Researcher: The target is the 3-oxoacyl-(acyl-carrier-protein) reductase FabG from Botryosphaeriaceae.

Target sequence: MSFARLAGKTAVVTGSSTGIGQAVAFALHTEGAQVVCADLEERRQGSDDTEVPTHEQINKAGGKAIFVQTDVTRADSVKRLVKEAVSHFGRIDIFINNAGVTGQDGSIMLSNEAWDRNFAINARGTSLGCKYAGAQMKKQDQLPSMDRGWIINIAGVQTGSTGESPSKHSLVTDMTQTIAQELRDHDIHVNAITPGYTKMSMPENGLETEEALAAIAKLPEDVAKMVVQLATEESGWMAGNSVSVDSGNATF

Starting nanobody, numbered sequentially: EVQLQASGGGLVQAGGSLRLSCAASGRTFDDDINAWFRQAPGKEREFVTAIISILGIPSYTDSVKGRFTISRDNAKNTVYLEMNSLKPEDTAVYYCATYVEPDREGSTTIGIEEYWGQGTQVTVSS

Here is the predicted structure of the unmutated complex.
């Protein structure tokens, strides 16, 4: 029912040390999953010495988690991530591609310059994650549900402004749809989440700034809720979709 | 270090076709991301298309879908942009770009290096 909807499953989360990835890792743990936290560093850039890494927080809360240092832009690093996850937990059931979605300090509001840099990280990291997680899932036994796995691709955060890089979510969306079709016959479900907020209804005064900041602060938790929804066996009918998460609202 | 040479531009009548090439030299990898951007006079540079080489999956901006095709010839280390059914609004300087792993050891920072070719002019007359 509501207890541990992901009990006995192993989840890998890239970009897990901060922001959306950290919230996703916590939500997966709360639902009973074992979690592999993958990031370049255990802590967000610029944190002080008292910040507790994501995997340690999960372990202190009674969960099971490890950290695997991972550069998602390098194929050998992503291959090693998959190998370490299997070596430690026996299999991979859920793989969350989230690297390059936010700044390394956890900032969700990226400048256009930072967004352009993250475009390539997000696209490359997602493609490598899908390749190696997909390959691993294909050779694993089906779960009792007849599923082999779930891959969830988190695109870069979208604002109401298009900026100078208008097609980043299209790249992740196209990738997701194509890979979902390829993996469908292997009982592997591939979906995307496009986090964002809208400026369309915001006035130019300071009130919109406070409301916008509150929506941005809630976004990691809202994305994490959608990840859990897409990773459950009840979502087996969903594949190749891109779900928008905007200020706590999910759209198809 | 990677160097990119874009070529194949020119003047063409509306409805015509052109093929742009982006030849790469230096360190490149089969899993690079290769992209084309364009900049029309007085406008900002815009994304046209990319191919994610490790998966072989292309992506296109909406205005060129069905008319433009990106491809890569690994033997020649060259990326192509086939442009068909050209329109006057396709007139622009076209730039190729490649996104590669950093060529540095021991870094703990996630990074991708980007390299840009010099542009090639495409002019579509009505």
């Amino acid at each position: 029912m509501s207890f541990a909807r992901l009990a006995g499953k192993t989840a890998v989360v890239t970009g897990s040390s901060t922001g959306i990835g950290q919230a996703v890792a916590f939500a997966l743990h709360t639902e009973g999953a074992q979690v592999v936290c993958a990031d370049l560093e255990e802590r967000r850039q610029g944190s002080d010495d008292t910040e507790v890494p994501t995997h340690e927080q999960i372990n202190k809360a009674g969960g099971k988690a490890i950290f695997v240092q991972t550069d998602v832009t390098r194929a050998d690093s992503v291959k090693r991530l998959v190998k370490e996850a299997v070596s430690h937990f026996g299999r991979i059931d859920i793989f969350i591609n989230n690297a390059g979605v936010t700044g390394q300090d956890g900032s969700i509001m990226l400048s256009n310059e930072a967004w352009d840099r993250n475009f390539a990280i997000n696209a490359r990291g997602t493609s490598l994650g899908c390749k190696y997680a997909g390959a691993q899932m294909k050779k694993q036994d089906q779960l009792p549900s007849m599923d082999r796995g779930w891959i969830i691709n988190i695109a870069g955060v979208q604002t109401g402004s298009t900026g100078e890089s208008p097609s980043k979510h299209s790249l992740v969306t196209d990738m997701t749809q194509t890979i979902a079709q390829e993996l469908r016959d292997h009982d592997i479900h591939v979906n995307a989440i496009t986090p964002g907020y809208t400026k369309m209804s915001m006035p130019e005064n300071g009130l919109e700034t406070e409301e916008a900041l509150a929506a941005i602060a809630k976004l990691p938790e809202d994305v994490a809720k959608m990840v859990v929804q897409l990773a459950t066996e009840e979502s087996g009918w969903m594949a190749g979709n891109s779900v928008s998460v905007d200020s706590g609202n999910a759209t198809f | 270090e990677v160097q990119l040479q874009a070529s194949g531009g020119g003047l063409v009548q509306a409805g015509g076709s052109l093929r742009l090439s982006c030849a790469a030299s230096g360190r490149t990898f089969d899993d690079d991301i290769n992209a084309w951007f364009r900049q029309a006079p007085g406008k900002e540079r815009e994304f046209v298309t990319a191919i994610i080489s490790i998966l072989g999956i292309p992506s296109y901006t909406d205005s060129v879908k069905g008319r433009f095709t990106i491809s890569r010839d690994n033997a020649k280390n060259t990326v192509y942009l086939e442009m068909n059914s050209l329109k006057p609004e396709d007139t622009a300087v076209y730039y190729c770009a490649t996104y590669v792993e950093p060529d540095r050891e021991g870094s703990t920072t996630i990074g991708i290096e980007e390299y840009w070719g010099q542009g090639t002019q495409v002019t579509v007359s009505s």

Modeller: Every structure and outcome here reflects a computed prediction of the interface, with no laboratory measurement behind it.

Researcher: The first mutant combines D31→S, Y99→F, P102→D and G111→W. What do the original residues touch, and what happens?

Modeller: Binder D31 makes a salt bridge and a backbone hydrogen bond with target R124. Y99 rests on target F119 and A120, while P102 and G111 graze target R74 and T73. The modelled interaction gets weaker, with no reliable placement of the nanobody. Tryptophan may be too large for the glycine's spot, though any of the four could be responsible.

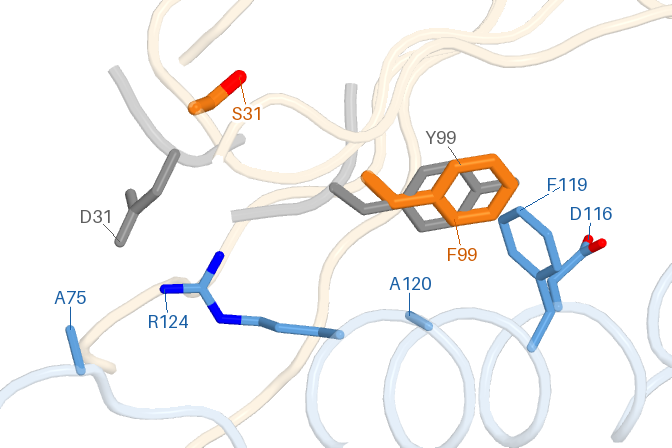
Binder Y99→F and D31→S near target F119, A120 and R124, with old side chains gray, new ones orange and target residues blue. Only one of the repeated predictions is pictured each time, with dashes for its possible hydrogen bonds; the text counts only contacts that most of the models share.

Researcher: What about D31→E with I112→F? Binder I112 sits among target T73, A120, I121 and R124.

Modeller: The predicted interaction is weaker than the start's, and the pose is uncertain. Glutamate keeps the charge, so I suspect its extra length or crowding by the phenylalanine ring.

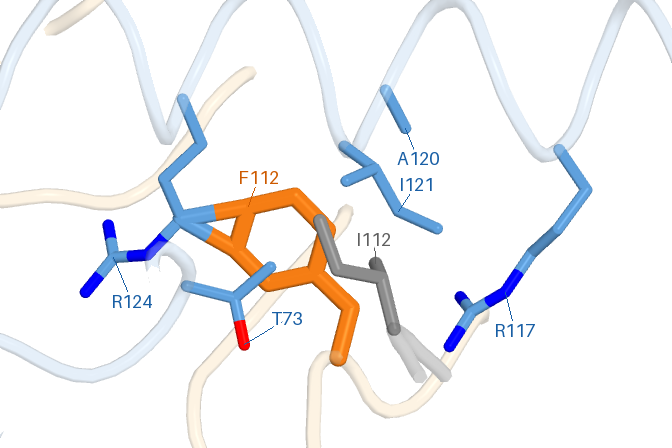
Binder I112→F among target T73, A120, I121 and R124.

Researcher: And I33→T, Y99→R, G111→A and I112→L? Binder I33 lies against target A123 and R124.

Modeller: They weaken the modelled interaction, leaving no dependable contacts to read. Arginine would bring a charge onto target F119 and A120, which probably suits that nonpolar patch poorly.

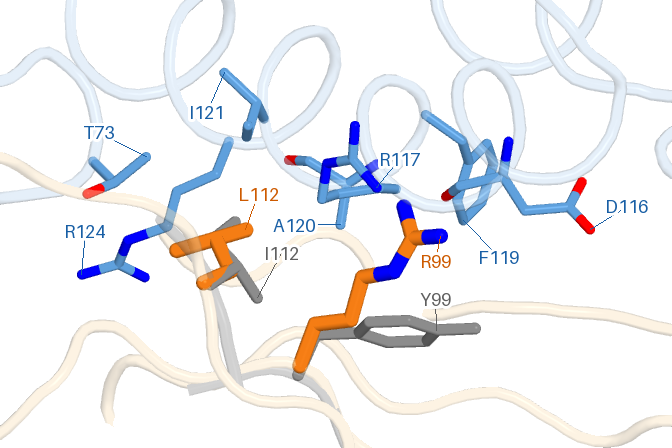
Binder I112→L and Y99→R, overlaid on the earlier pose, near target T73, F119 and A120.

Researcher: Next come I52→P, I54→N, L55→Y and T109→L. The first three, in CDR2, cover a target surface including L128, L171, M175 and I179; binder T109 has no steady partner.

Modeller: The interaction comes out weaker in the prediction, without a settled pose. Plausibly asparagine gives up hydrophobic packing and proline distorts the backbone, but their effects cannot be separated.

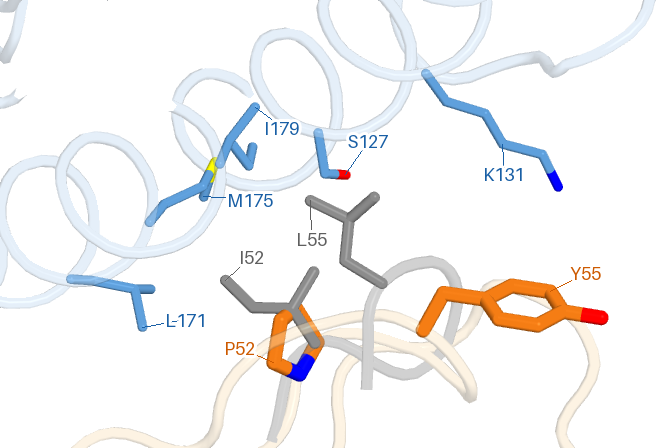
Binder L55→Y and I52→P, overlaid on the earlier pose, near target L171, M175 and I179.

Researcher: How do P58→T, T108→G and I112→L fare? Binder P58 brushes target D174, T108 has no lasting contact, and I112 occupies the site by target A120.

Modeller: The modelled interaction gets much stronger, making this the running best. L112 packs against target T73, A120 and R124, T58 still brushes D174, and G108 grazes target L40 and E41. Binder E101 gains a hydrogen bond to the target A75 backbone, and E105 meets target R74, although D31 loses its salt bridge. Removing a proline and adding a glycine may let the loops settle better, but no single substitution can take the credit.

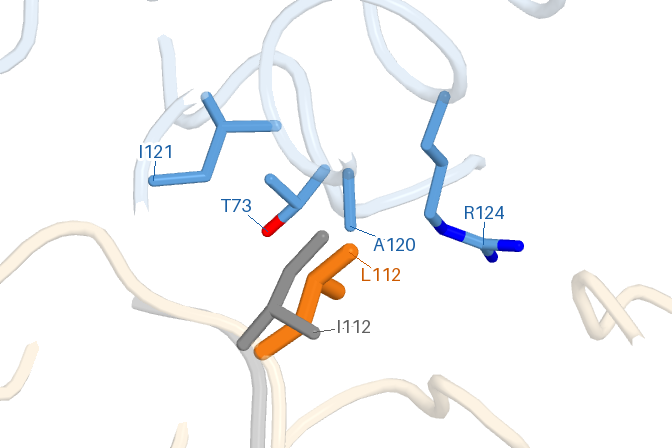
Binder I112→L beside target T73, A120, I121 and R124.

Researcher: On that background, what do D31→R and T58→H do? Binder D31 retains its backbone hydrogen bond to target R124, and T58 skims target D174.

Modeller: They make the predicted interaction much weaker, and no pose is convincing. Repulsion between the new arginine and target R124 could contribute.

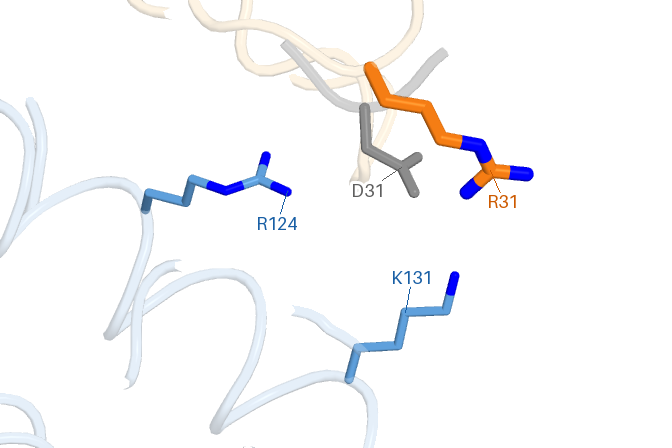
Binder D31→R near target R124 and K131.

Researcher: Consider I54→T, G108→Y and E114→D. Binder I54 contacts target R124, S127, L128 and K131; G108 lightly touches target L40 and E41, and E114 target R117.

Modeller: The modelled interaction weakens sharply, with no trustworthy placement. Threonine offers target L128 less nonpolar surface, and tyrosine may be awkward in the CDR3 loop.

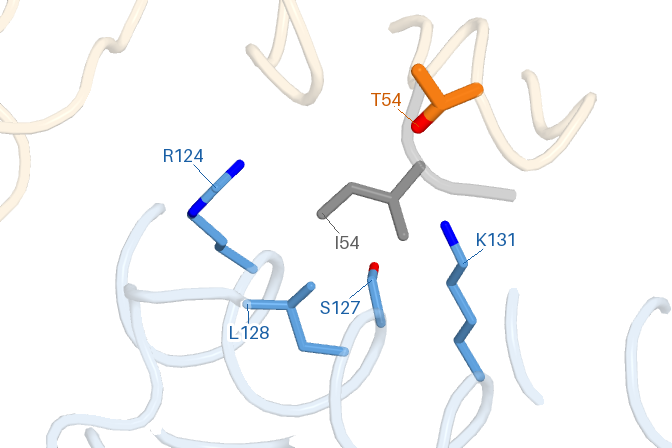
Binder I54→T, overlaid on the earlier pose, near target S127, L128 and K131.

Researcher: What of T109→L with L112→Y? Binder T109 now grazes target L40 and Q104, while L112 nestles against target T73, A120 and R124.

Modeller: The result is a much weaker predicted interaction and an unresolved pose. Both aromatics tried at binder position 112 appear in weaker mutants, suggesting limited room, although neither comes alone.

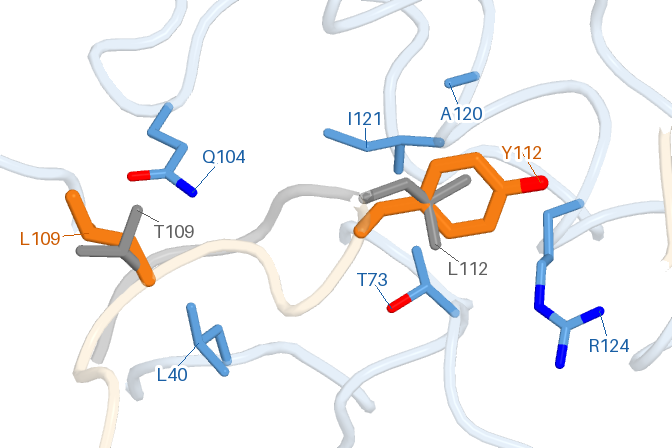
Binder L112→Y and T109→L near target L40, T73, Q104 and A120.

Researcher: Now I33→F, I54→V, L55→R and Y99→D. All four binder residues lie along the target stretch from F119 to K131, and L55 also reaches target I179.

Modeller: The computed interaction is far weaker, and the nanobody has no clear position. Two charges replace side chains used for packing, and burying them is probably costly.

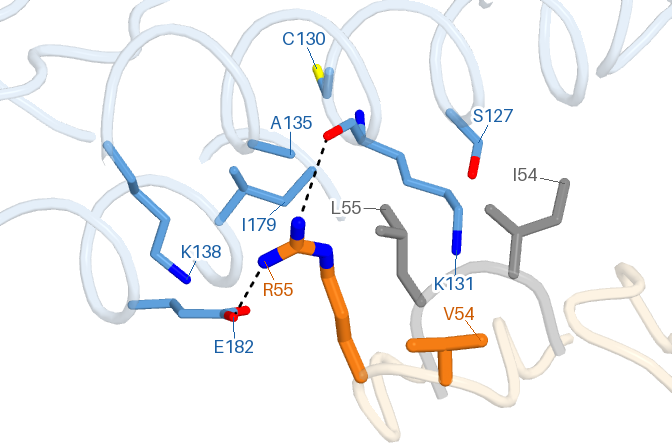
Binder L55→R and I54→V near target S127, K131 and I179.

Researcher: And D31→Y with T109→S, changing the binder residues that bond to target R124 and skim target L40 and Q104?

Modeller: The modelled interaction gets much weaker. Y31 keeps the backbone hydrogen bond, while S109 has no steady contact. These small changes do not explain so large a drop.

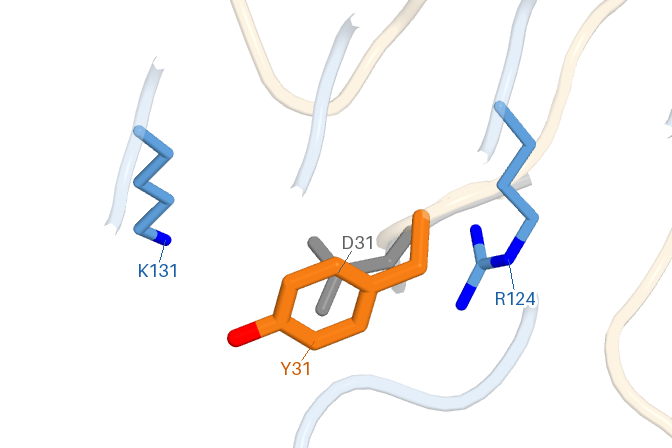
Binder D31→Y beside target R124 and K131.

Researcher: What happens with I110→P and G111→S? Binder I110 leans on target L40 and I121, and G111 just reaches target T73 and I121.

Modeller: This pair strengthens the modelled interaction and joins the running best. P110 rests on target L40 and V72, and S111 keeps the light contacts. Binder F37 gains packing with target F119, while E101 loses its bond to target A75. Proline may stiffen the loop while preserving a nonpolar face, though serine could matter too.

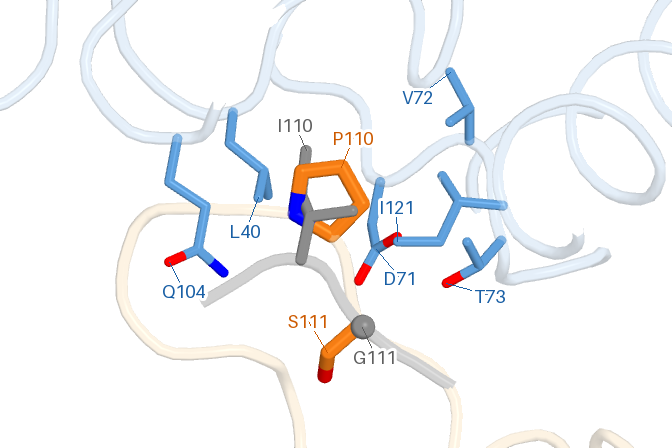
Binder I110→P and G111→S near target L40, V72, T73 and I121.

Researcher: Then I52→V, I57→T, G108→T and L112→I, the latter two restoring starting residues. Binder I52 contacts target L171 and M175, and I57 target M175, T178 and I179. G108 grazes the target loop around E41, and L112 sits by target A120.

Modeller: The predicted interaction gets stronger, and all four carry forward. V52 stays on M175, while T57 packs against target D174 and M175 and hydrogen-bonds to T178. T108 makes only light contacts, and I112 meets target T73, A120 and R124. Binder E101 regains its A75 bond but loses its salt bridge to target R74, against which P102 now packs. Threonine's hydroxyl may suit the polar rim of the M175 patch, but its contribution is not isolated.

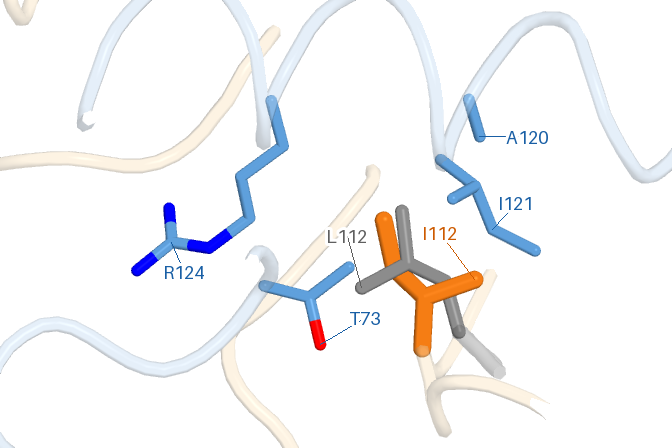
Binder L112→I among target T73, A120, I121 and R124.

Researcher: How about Y99→A, S107→T and S111→Y? Binder Y99 covers target F119 and A120, S107 brushes target L40 and E41, and S111 now makes backbone hydrogen bonds with target D71 and T73.

Modeller: Here the modelled interaction is weaker. A99 touches target W115 instead, Y111 keeps only the T73 bond, and T107 changes little. Binder F47 loses target F119, H169 and L171, despite gains elsewhere. Removing the ring at 99 may shift how the framework sits.

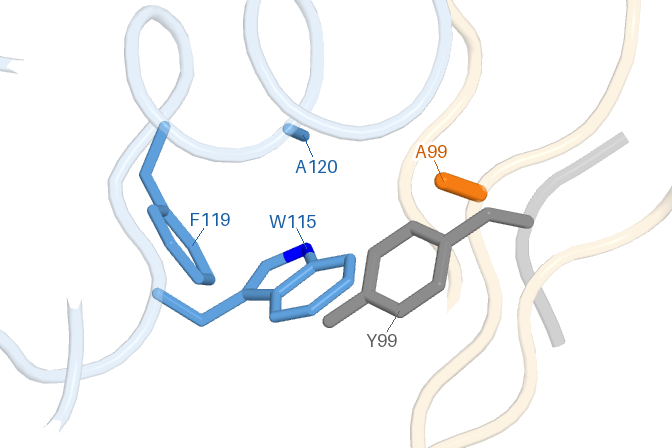
Binder Y99→A near target W115, F119 and A120.

Researcher: Take T57→V, P102→S, R104→D and E105→G. Binder T57 bonds to target T178, and the others touch target R74, R104 only faintly.

Modeller: The modelled interaction is essentially unchanged, so the running best stays. V57 packs against target M175 and T178 without the hydrogen bond, and the other three largely let go of R74. Either those contacts are dispensable, or new packing, such as binder L55 on target K131 and I179, compensates.

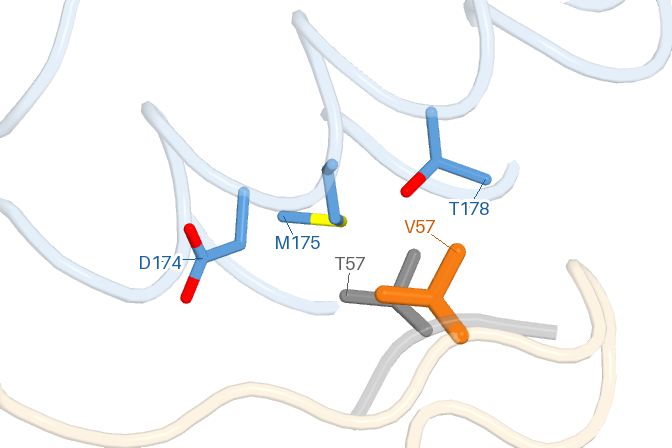
Binder T57→V beside target D174, M175 and T178.

Researcher: What about S59→R and S107→N? Binder S59 hydrogen-bonds to target H169 and D174, while S107 skims target L40 and E41.

Modeller: Together they greatly weaken the predicted interaction, and no reliable pose emerges. Arginine could in principle pair with D174, but it is probably too long for the space serine occupies.

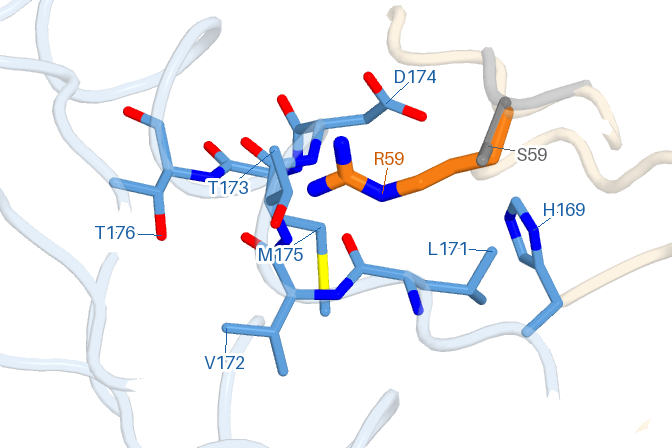
Binder S59→R, overlaid on the earlier pose, near target H169, L171 and D174.

Researcher: And Y99→F, E101→Y, D103→E and E105→Y? Binder Y99 lies on target F119 and A120. E101 forms a salt bridge with target R124 and bonds to the A75 backbone; it, E105 and, marginally, D103 touch target R74.

Modeller: The modelled interaction becomes far weaker, with the placement in doubt. Losing two negative charges near the target's arginines is a plausible cause, although the missing hydroxyl at 99 may contribute.

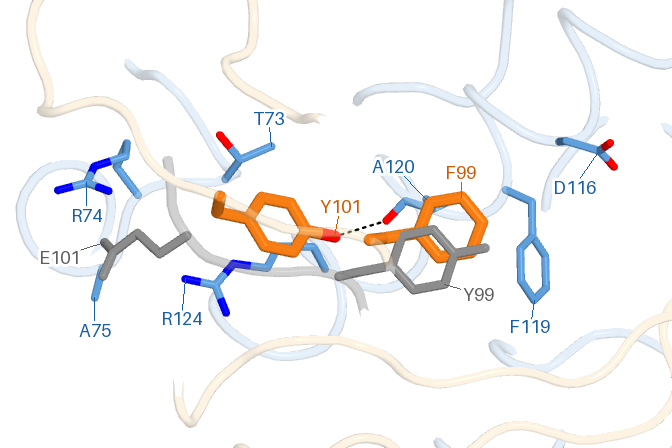
Binder E101→Y and Y99→F near target R74, A75, F119 and R124.

Researcher: Which design is best overall?

Modeller: The one carrying I52→V, I57→T, P58→T, I110→P and G111→S. Its interface is confidently predicted, and its modelled interaction is much stronger than the start's.

Its sequence: EVQLQASGGGLVQAGGSLRLSCAASGRTFDDDINAWFRQAPGKEREFVTAIVSILGTTSYTDSVKGRFTISRDNAKNTVYLEMNSLKPEDTAVYYCATYVEPDREGSTTPSIEEYWGQGTQVTVSS

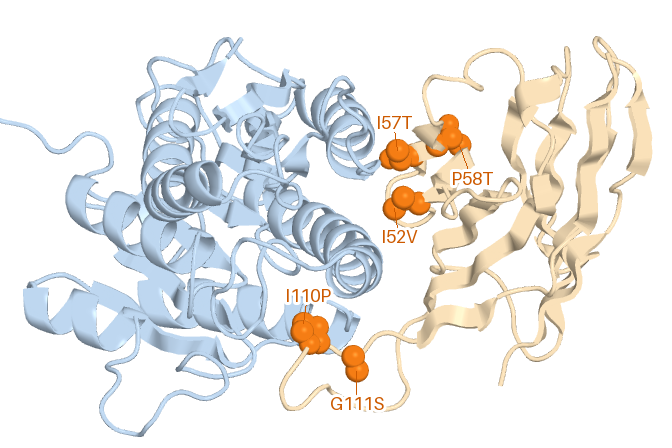
The whole final complex, with the target pale blue, the binder pale orange and side chains that differ from the start as orange spheres.

Researcher: So what does this target want from a binder?

Modeller: Since substitutions always come in groups, preferences at single positions are inferences. The predictions favor nonpolar packing along the target's helices: aliphatic side chains at binder 33 and 112 beside target R124, and at 52, 54 and 55 across target L128 and M175. The binder's aromatic F37, F47 and Y99 cover target F119.

Around that core, they favor a small hydrogen-bonding residue at binder 59 for target H169 and D174, and glutamate at 101 for target R124. Threonine or valine appears acceptable at 57. Binder T58, P110 and S111 accompany predicted gains, perhaps by shaping the loops, with the latter two lying against target L40, D71 and T73.

The predictions disfavor mutants with aromatics at binder 111 or 112, charges at 55 or 99, polar replacements at 54, or arginine at 59. Every mutant replacing binder D31 or Y99 has a weaker modelled interaction, so they favor keeping both.